Side-chain substitutions in a minibinder against mitochondrial monothiol glutaredoxin-5

A phenylalanine in the CGFS motif marks the binding site on mitochondrial monothiol glutaredoxin-5 from Chytridiomycetes. Around it lie a loop bearing tryptophan, proline and threonine, several basic side chains, and a helix carrying an aspartate. The binder is a 68-residue helical miniprotein. All structures here are models, and each outcome reflects a computed assessment of the interface rather than a measured affinity.

Target sequence: MNPSRNLFRLSSRVTAFSPIRTQAPIVWRRNLSDELKSKIDKAVKEHDVLVFMKGNKEAPQCGFSRAVVQVLQIQGVQDFKTVNVLADDEVRAGIKEYTSWPTIPQVFVKGEFVGGCDIMINMHQSGELDQLLRDKGVIKAEQGEQGTEAA

Starting binder sequence: ESEEERRRRKERKRRMYLREFNNMVRIVREMIEEAIEEGKSDEEIAKLFDDGLEEMDDIREAWKEAMQ

In the starting model, binder helix 1 lays M24, I27, V28 and M31 against target F64, while its Y17 and E20 meet the target loop spanning W101 to T103. Helix 2 presents the acidic residues D51, E54, E55 and D58. Each step alters the parent sequence, meaning the best design so far, and is compared with it. Substituted positions always belong to the binder.

The first step, G to T at position 52, is predicted to destabilize the complex. Glycine in this helix 2 position only grazes target F64, and threonine does no more. The contacts do not explain the result, although a β-branched residue may sit poorly in the helix here.

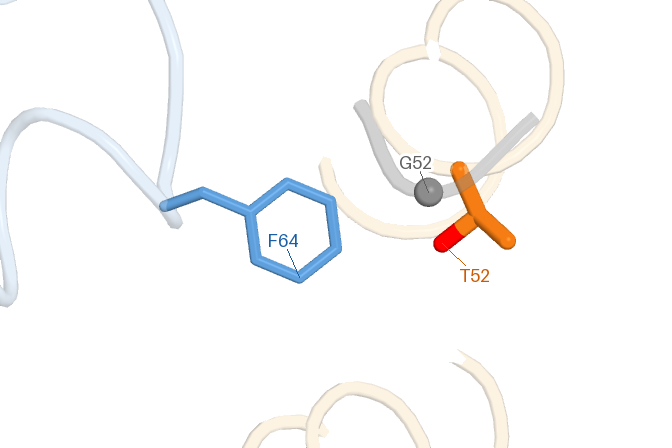
G to T at position 52 beside target F64, with the old side chain in gray, the new one in orange and target residues in blue. Dashes in these pictures mark polar contacts in a single prediction; only those that persist from model to model count as bonds in the text.

With E to P at position 54, the modelled interaction gets much weaker. The glutamate forms a salt bridge with target K54, whereas the variant cannot be placed on the target with confidence. Proline removes the charge and the backbone amide hydrogen that helix 2 uses, and either loss could be responsible.

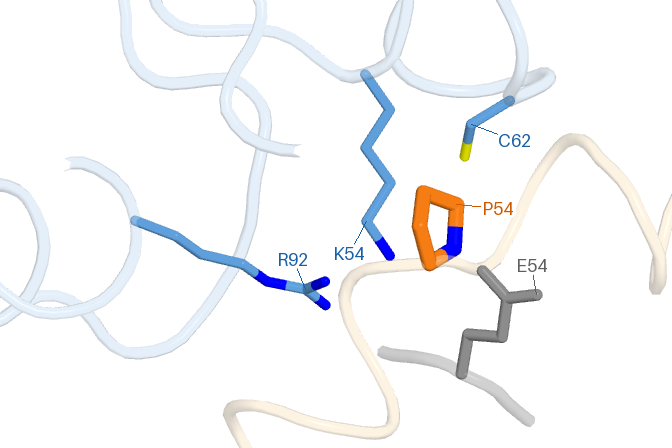
E to P at position 54, overlaid on the parent pose, with target K54, C62 and R92.

D to V at position 51 is computed to be highly unfavorable. The aspartate rests against target C62 and F64 and hydrogen bonds to the backbone of G63. No reliable binding mode emerges with valine. Its side chain cannot accept a hydrogen bond, which suggests that this part of the motif needs a polar partner.

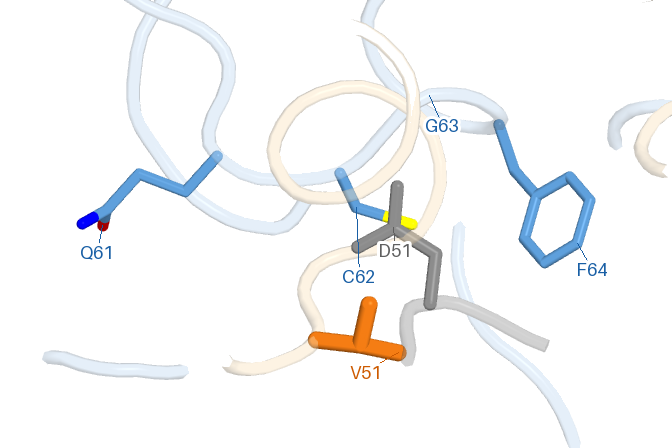
D to V at position 51, overlaid on the parent pose, with target Q61, C62, G63 and F64.

Changing E to Y at position 65 is expected to reduce affinity. The glutamate has no persistent partner, while the tyrosine lies against target R29 and hydrogen bonds to it. Binder M16 also reaches target W101, but binder M24 leaves target T103. New contacts at the periphery apparently fail to compensate for a disturbance nearer the center.

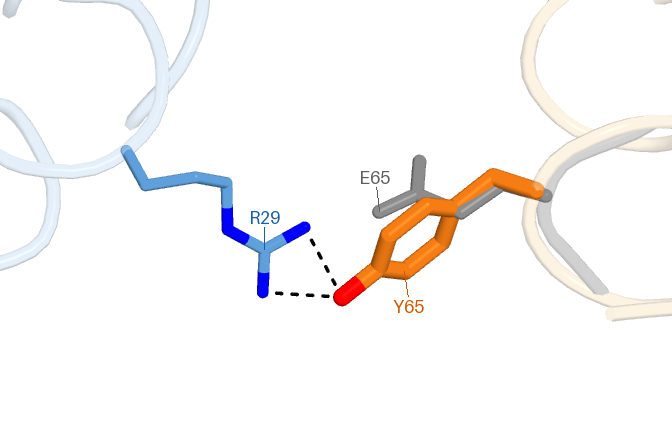
E to Y at position 65, shown with target R29.

A large predicted destabilization follows E to G at position 55. The glutamate pairs with target K54, packs against F64 and T103, and hydrogen bonds to the backbone of I104. Glycine retains only a glancing contact with T103. Removing the side chain probably leaves a gap in the interface and may also loosen helix 2.

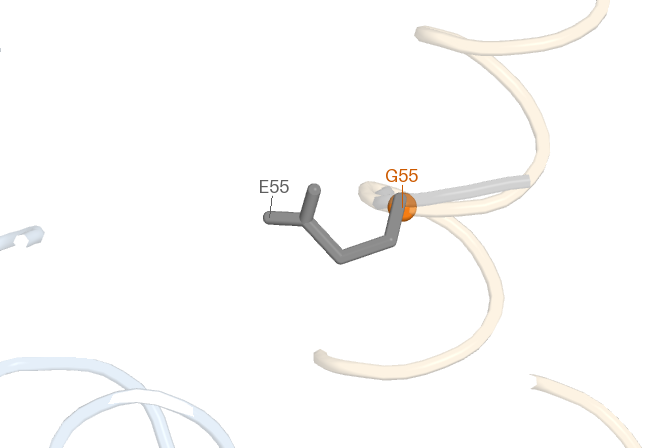
E to G at position 55, with no target residue near enough to be drawn.

For M to L at position 24, the modelled interaction gets weaker. Methionine spans target F64 and T103, but leucine touches only F64. Both residues are hydrophobic, so the difference in this parent may lie in the reach and flexibility of the unbranched chain.

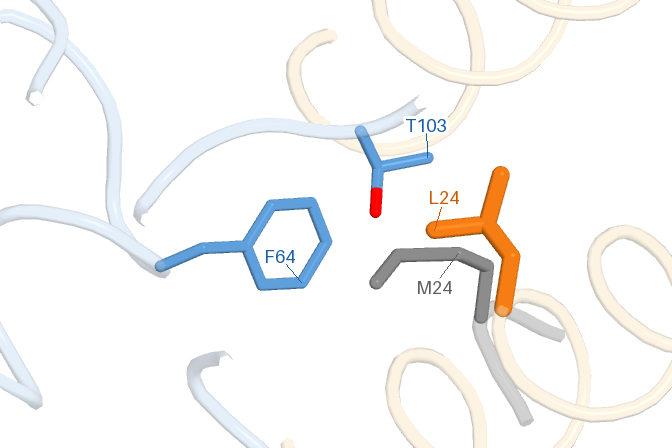
M to L at position 24, shown with target F64 and T103.

I to A at position 27 is computed to be unfavorable. Isoleucine covers target F64 and D118, whereas alanine keeps F64 alone. Binder M16 gains contact with target W101, and binder E65 comes close to the like-charged target E97. Reduced burial and this repulsion could each contribute.

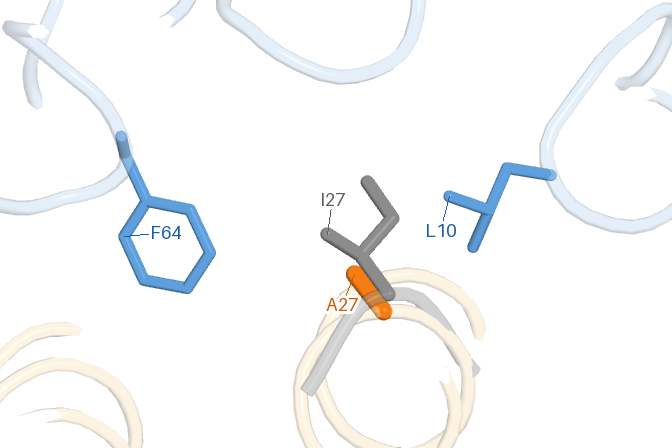
I to A at position 27, shown with target L10 and F64.

Together, K to R at position 13 and M to N at position 24 are expected to reduce affinity sharply. Neither lysine nor arginine at position 13 engages the target consistently. Asparagine at position 24 merely brushes target F64 and D118, in place of the methionine's packing against F64 and T103. That lost packing is a plausible cause in this parent, but the step does not separate the substitutions.

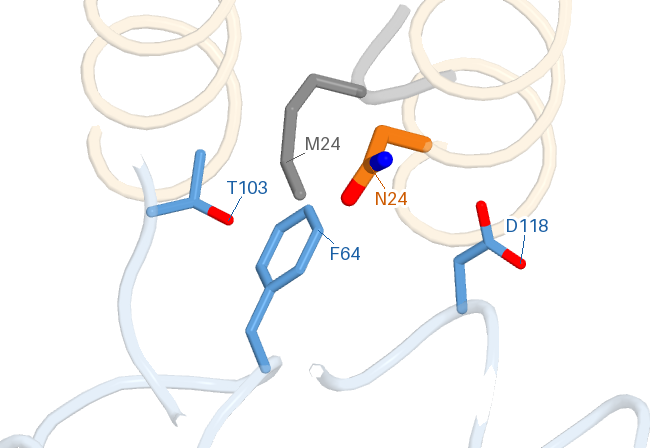
M to N at position 24, shown with target F64, T103 and D118.

Combining G to S at position 52 with E to R at position 65 is predicted to destabilize the complex severely. In the parent sequence, the glycine skims target F64 and the glutamate has no regular partner. The variant yields no dependable pose, so there are no new contacts to interpret, and the effect cannot be assigned to either position.

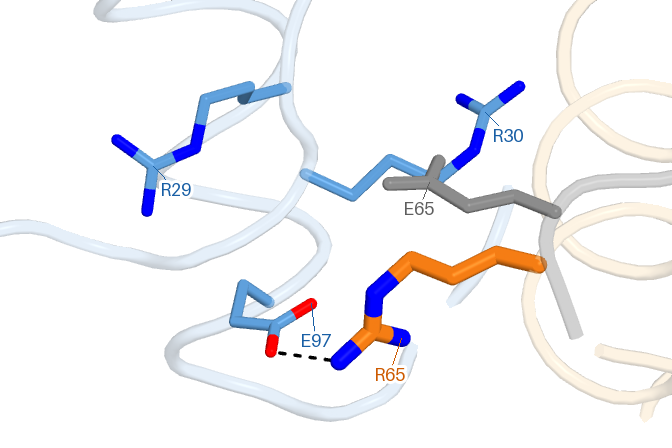
E to R at position 65, shown with target R29, R30 and E97.

M to K at position 24 makes the modelled interaction far weaker. Lysine still packs against target F64 and T103, but brings a charge next to the aromatic ring, where shielding it from water may be costly. The surroundings also rearrange. Binder E55 loses its packing on target T103, binder A62 replaces I59 against target P102, and binder E20 approaches the similarly acidic target D118.

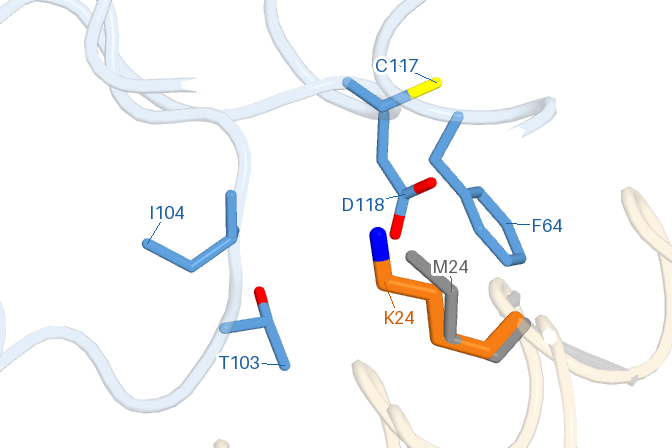
M to K at position 24, shown with target F64, T103, I104, C117 and D118.

V to Y at position 28 is computed to be strongly unfavorable. Valine sits directly against target F64, and with tyrosine the complex has no trustworthy arrangement. The likely explanation is that there is too little room for another aromatic ring between helix 1 and the phenylalanine.

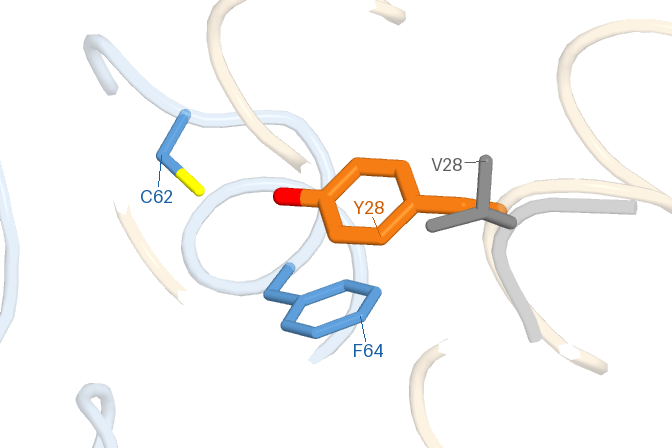
V to Y at position 28, shown with target C62 and F64.

The pair K to R at position 47 and E to Q at position 65 is expected to reduce affinity. The lysine donates a hydrogen bond to the backbone of target Q61, which arginine does not maintain despite its equal charge. Position 65 stays clear of the target with either residue. The missing bond offers a reasonable explanation, though a contribution from the glutamine cannot be excluded.

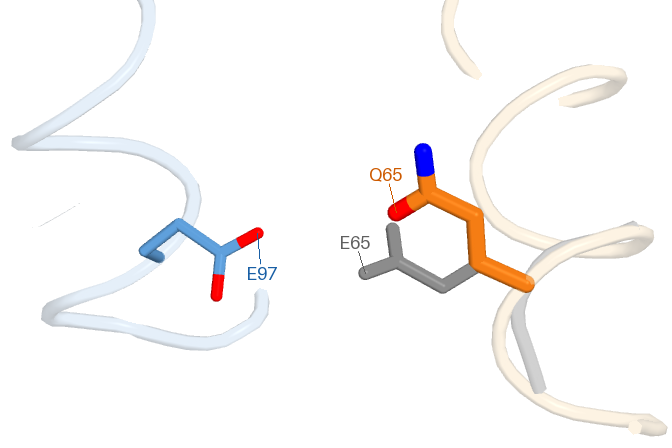
E to Q at position 65, shown with target E97.

E to K at position 55 with E to I at position 65 is predicted to destabilize the complex greatly. Lysine preserves the packing on target F64 and T103 and the bond to the I104 backbone, and it adds a hydrogen bond to T103. However, a positive charge now replaces the salt-bridge partner of target K54, and binder E20 and M24 both lose hold of target T103. The isoleucine, like the glutamate before it, makes no lasting contact. Charge reversal may be the main cost, but it is not tested alone.

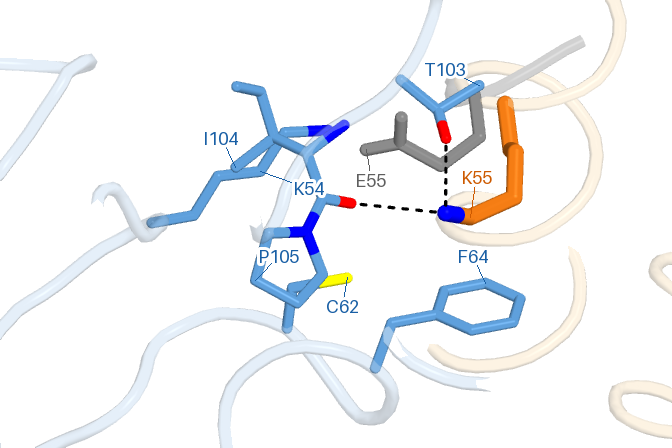
E to K at position 55, shown with target K54, C62, F64, T103, I104 and P105.

With E to M at position 20 and E to M at position 55, the modelled interaction gets stronger. Binder M20 keeps the packing against target W101 and P102 but gives up T103, including the hydrogen bond. Binder M55 rests on target F64, without the glutamate's links to K54, T103 and I104. Binder M24 moves from target F64 toward D118, while binder I27 and M31 reach target I121 and A67, respectively. Binder Y17 leaves target P102, and binder D58 loses its salt bridge to target R92.

Methionine may fill these largely nonpolar surfaces without the cost of stripping water from a carboxylate. The benefit belongs to the pair, since neither is tested separately, and both substitutions enter the parent sequence.

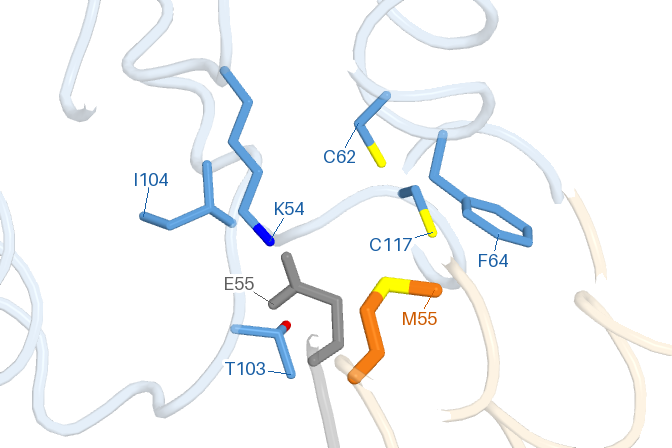
E to M at position 55, shown with target K54, C62, F64, T103, I104 and C117.

V to G at position 28 is expected to enhance affinity substantially. Valine presses on target F64, while glycine scarcely meets it. The gains appear elsewhere: binder N23 now packs against target D118 and hydrogen bonds to it, and binder Y17 returns to target P102. Binder M31 and L48 lose their packing on target A67 and F64, respectively. Taken with the tyrosine result, this suggests that the phenylalanine needs space here, and that providing it lets helix 1 settle against the site. The glycine joins the two methionines in the parent sequence.

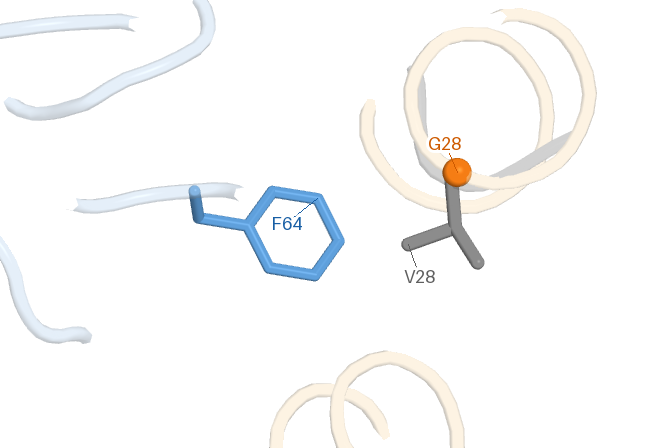
V to G at position 28, shown with target F64.

A to R at position 62 is computed to be very unfavorable. Alanine lies against target P102, and arginine keeps that contact while extending to target K96. The added contact brings like charges together, possibly crowding the lysine that pairs with binder D58.

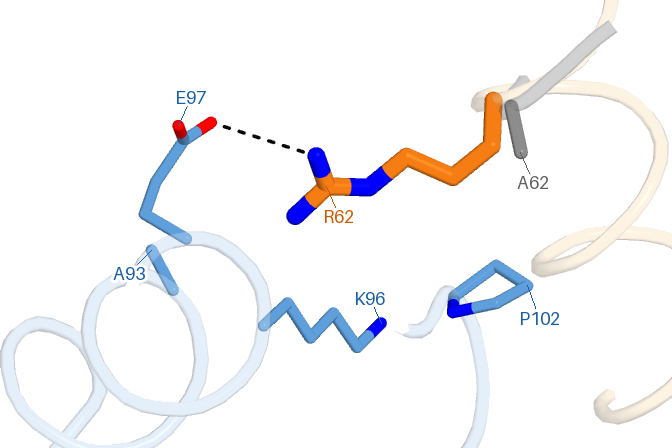
A to R at position 62, shown with target A93, K96, E97 and P102.

V to A at position 25 with M to L at position 31 leaves predicted affinity essentially unchanged. Position 25 has no stable contact before or after, and leucine covers target G63 and F64 as methionine does. This edge of the site seems to accept either hydrophobic side chain. The parent sequence is retained.

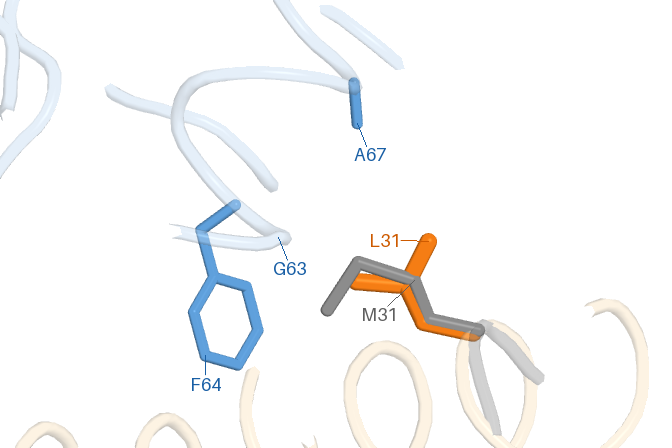
M to L at position 31, shown with target G63, F64 and A67.

M to N at position 20 together with L to Q at position 48 is predicted to destabilize the complex markedly. The asparagine hydrogen bonds to target D118 and abandons the methionine's packing on W101 and P102. Glutamine, like leucine, only grazes target G63 and R66. Binder M16 reaches target W101 and binder D58 regains target R92, but binder D51 no longer packs on target F64. Lost nonpolar cover at position 20 is a likely factor, although the glutamine may share responsibility.

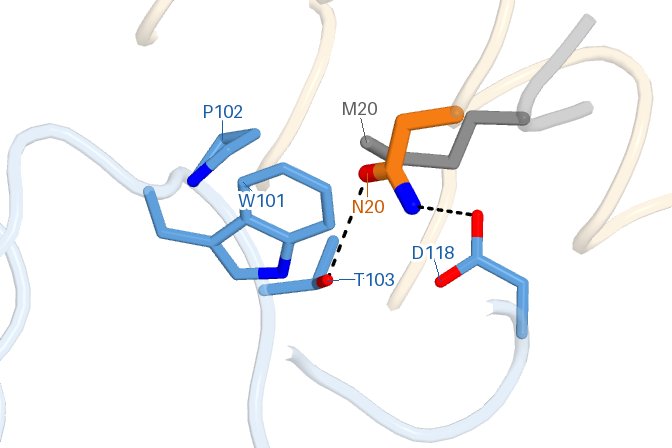
M to N at position 20, shown with target W101, P102, T103 and D118.

M to N at position 24 with L to R at position 53 is computed to be roughly neutral. The methionine now contacts target F64, C117 and D118, and asparagine keeps F64 and D118. Position 53 stays away from the target. The pose shifts, and binder N23 loses its hydrogen bond to target D118. Asparagine at position 24 earlier accompanied a large predicted loss, so its effect may depend on the remodelled interface or on the accompanying substitution. Neither change is kept.

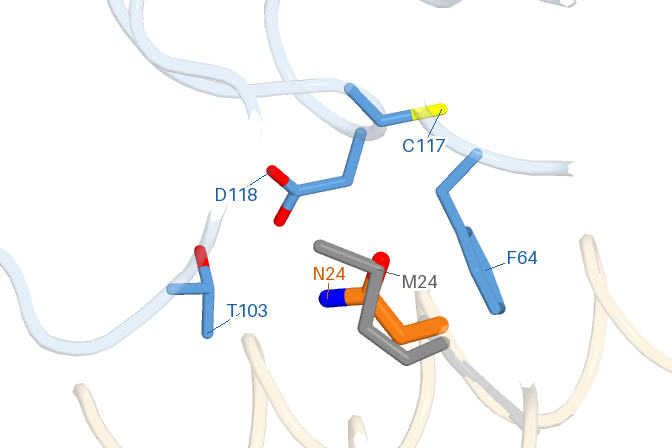
M to N at position 24, shown with target F64, T103, C117 and D118.

The best design overall carries E to M at position 20, V to G at position 28 and E to M at position 55. Its interface is predicted with confidence, and the complex is expected to be far more stable than the starting one.

Final binder sequence: ESEEERRRRKERKRRMYLRMFNNMVRIGREMIEEAIEEGKSDEEIAKLFDDGLEMMDDIREAWKEAMQ

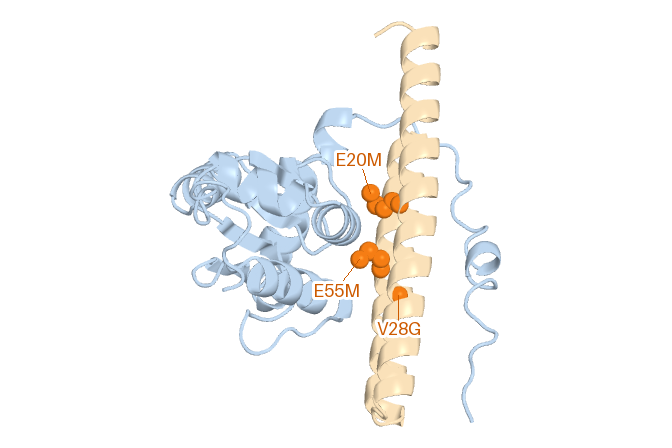
The whole final complex, with the target in pale blue, the binder in pale orange and side chains that differ from the start as orange spheres.

The predictions favor a binder that surrounds target F64 with nonpolar side chains while leaving room for its ring. This means glycine at binder position 28, isoleucine over alanine at 27, and methionine or apparently leucine at 31. Methionines at 20 and 55 are favored as a pair, covering target W101 and P102 and target F64 and T103, respectively. Methionine is also the safest choice at 24, although asparagine appears tolerable in one context. Small residues are preferred at 52 and 62.

Around this core, the models favor keeping the binder's polar anchors: K47 and D51 for the target backbone at Q61 and G63, N23 for target D118, and E54 and D58 for the basic patch of target K54, R92 and K96. They disfavor bulk at position 28, proline at 54, valine at 51, glycine at 55, lysine at 24, and positive charge at 62 and probably 55. Added peripheral contacts, such as those of tyrosine at 65, do not by themselves bring a predicted gain.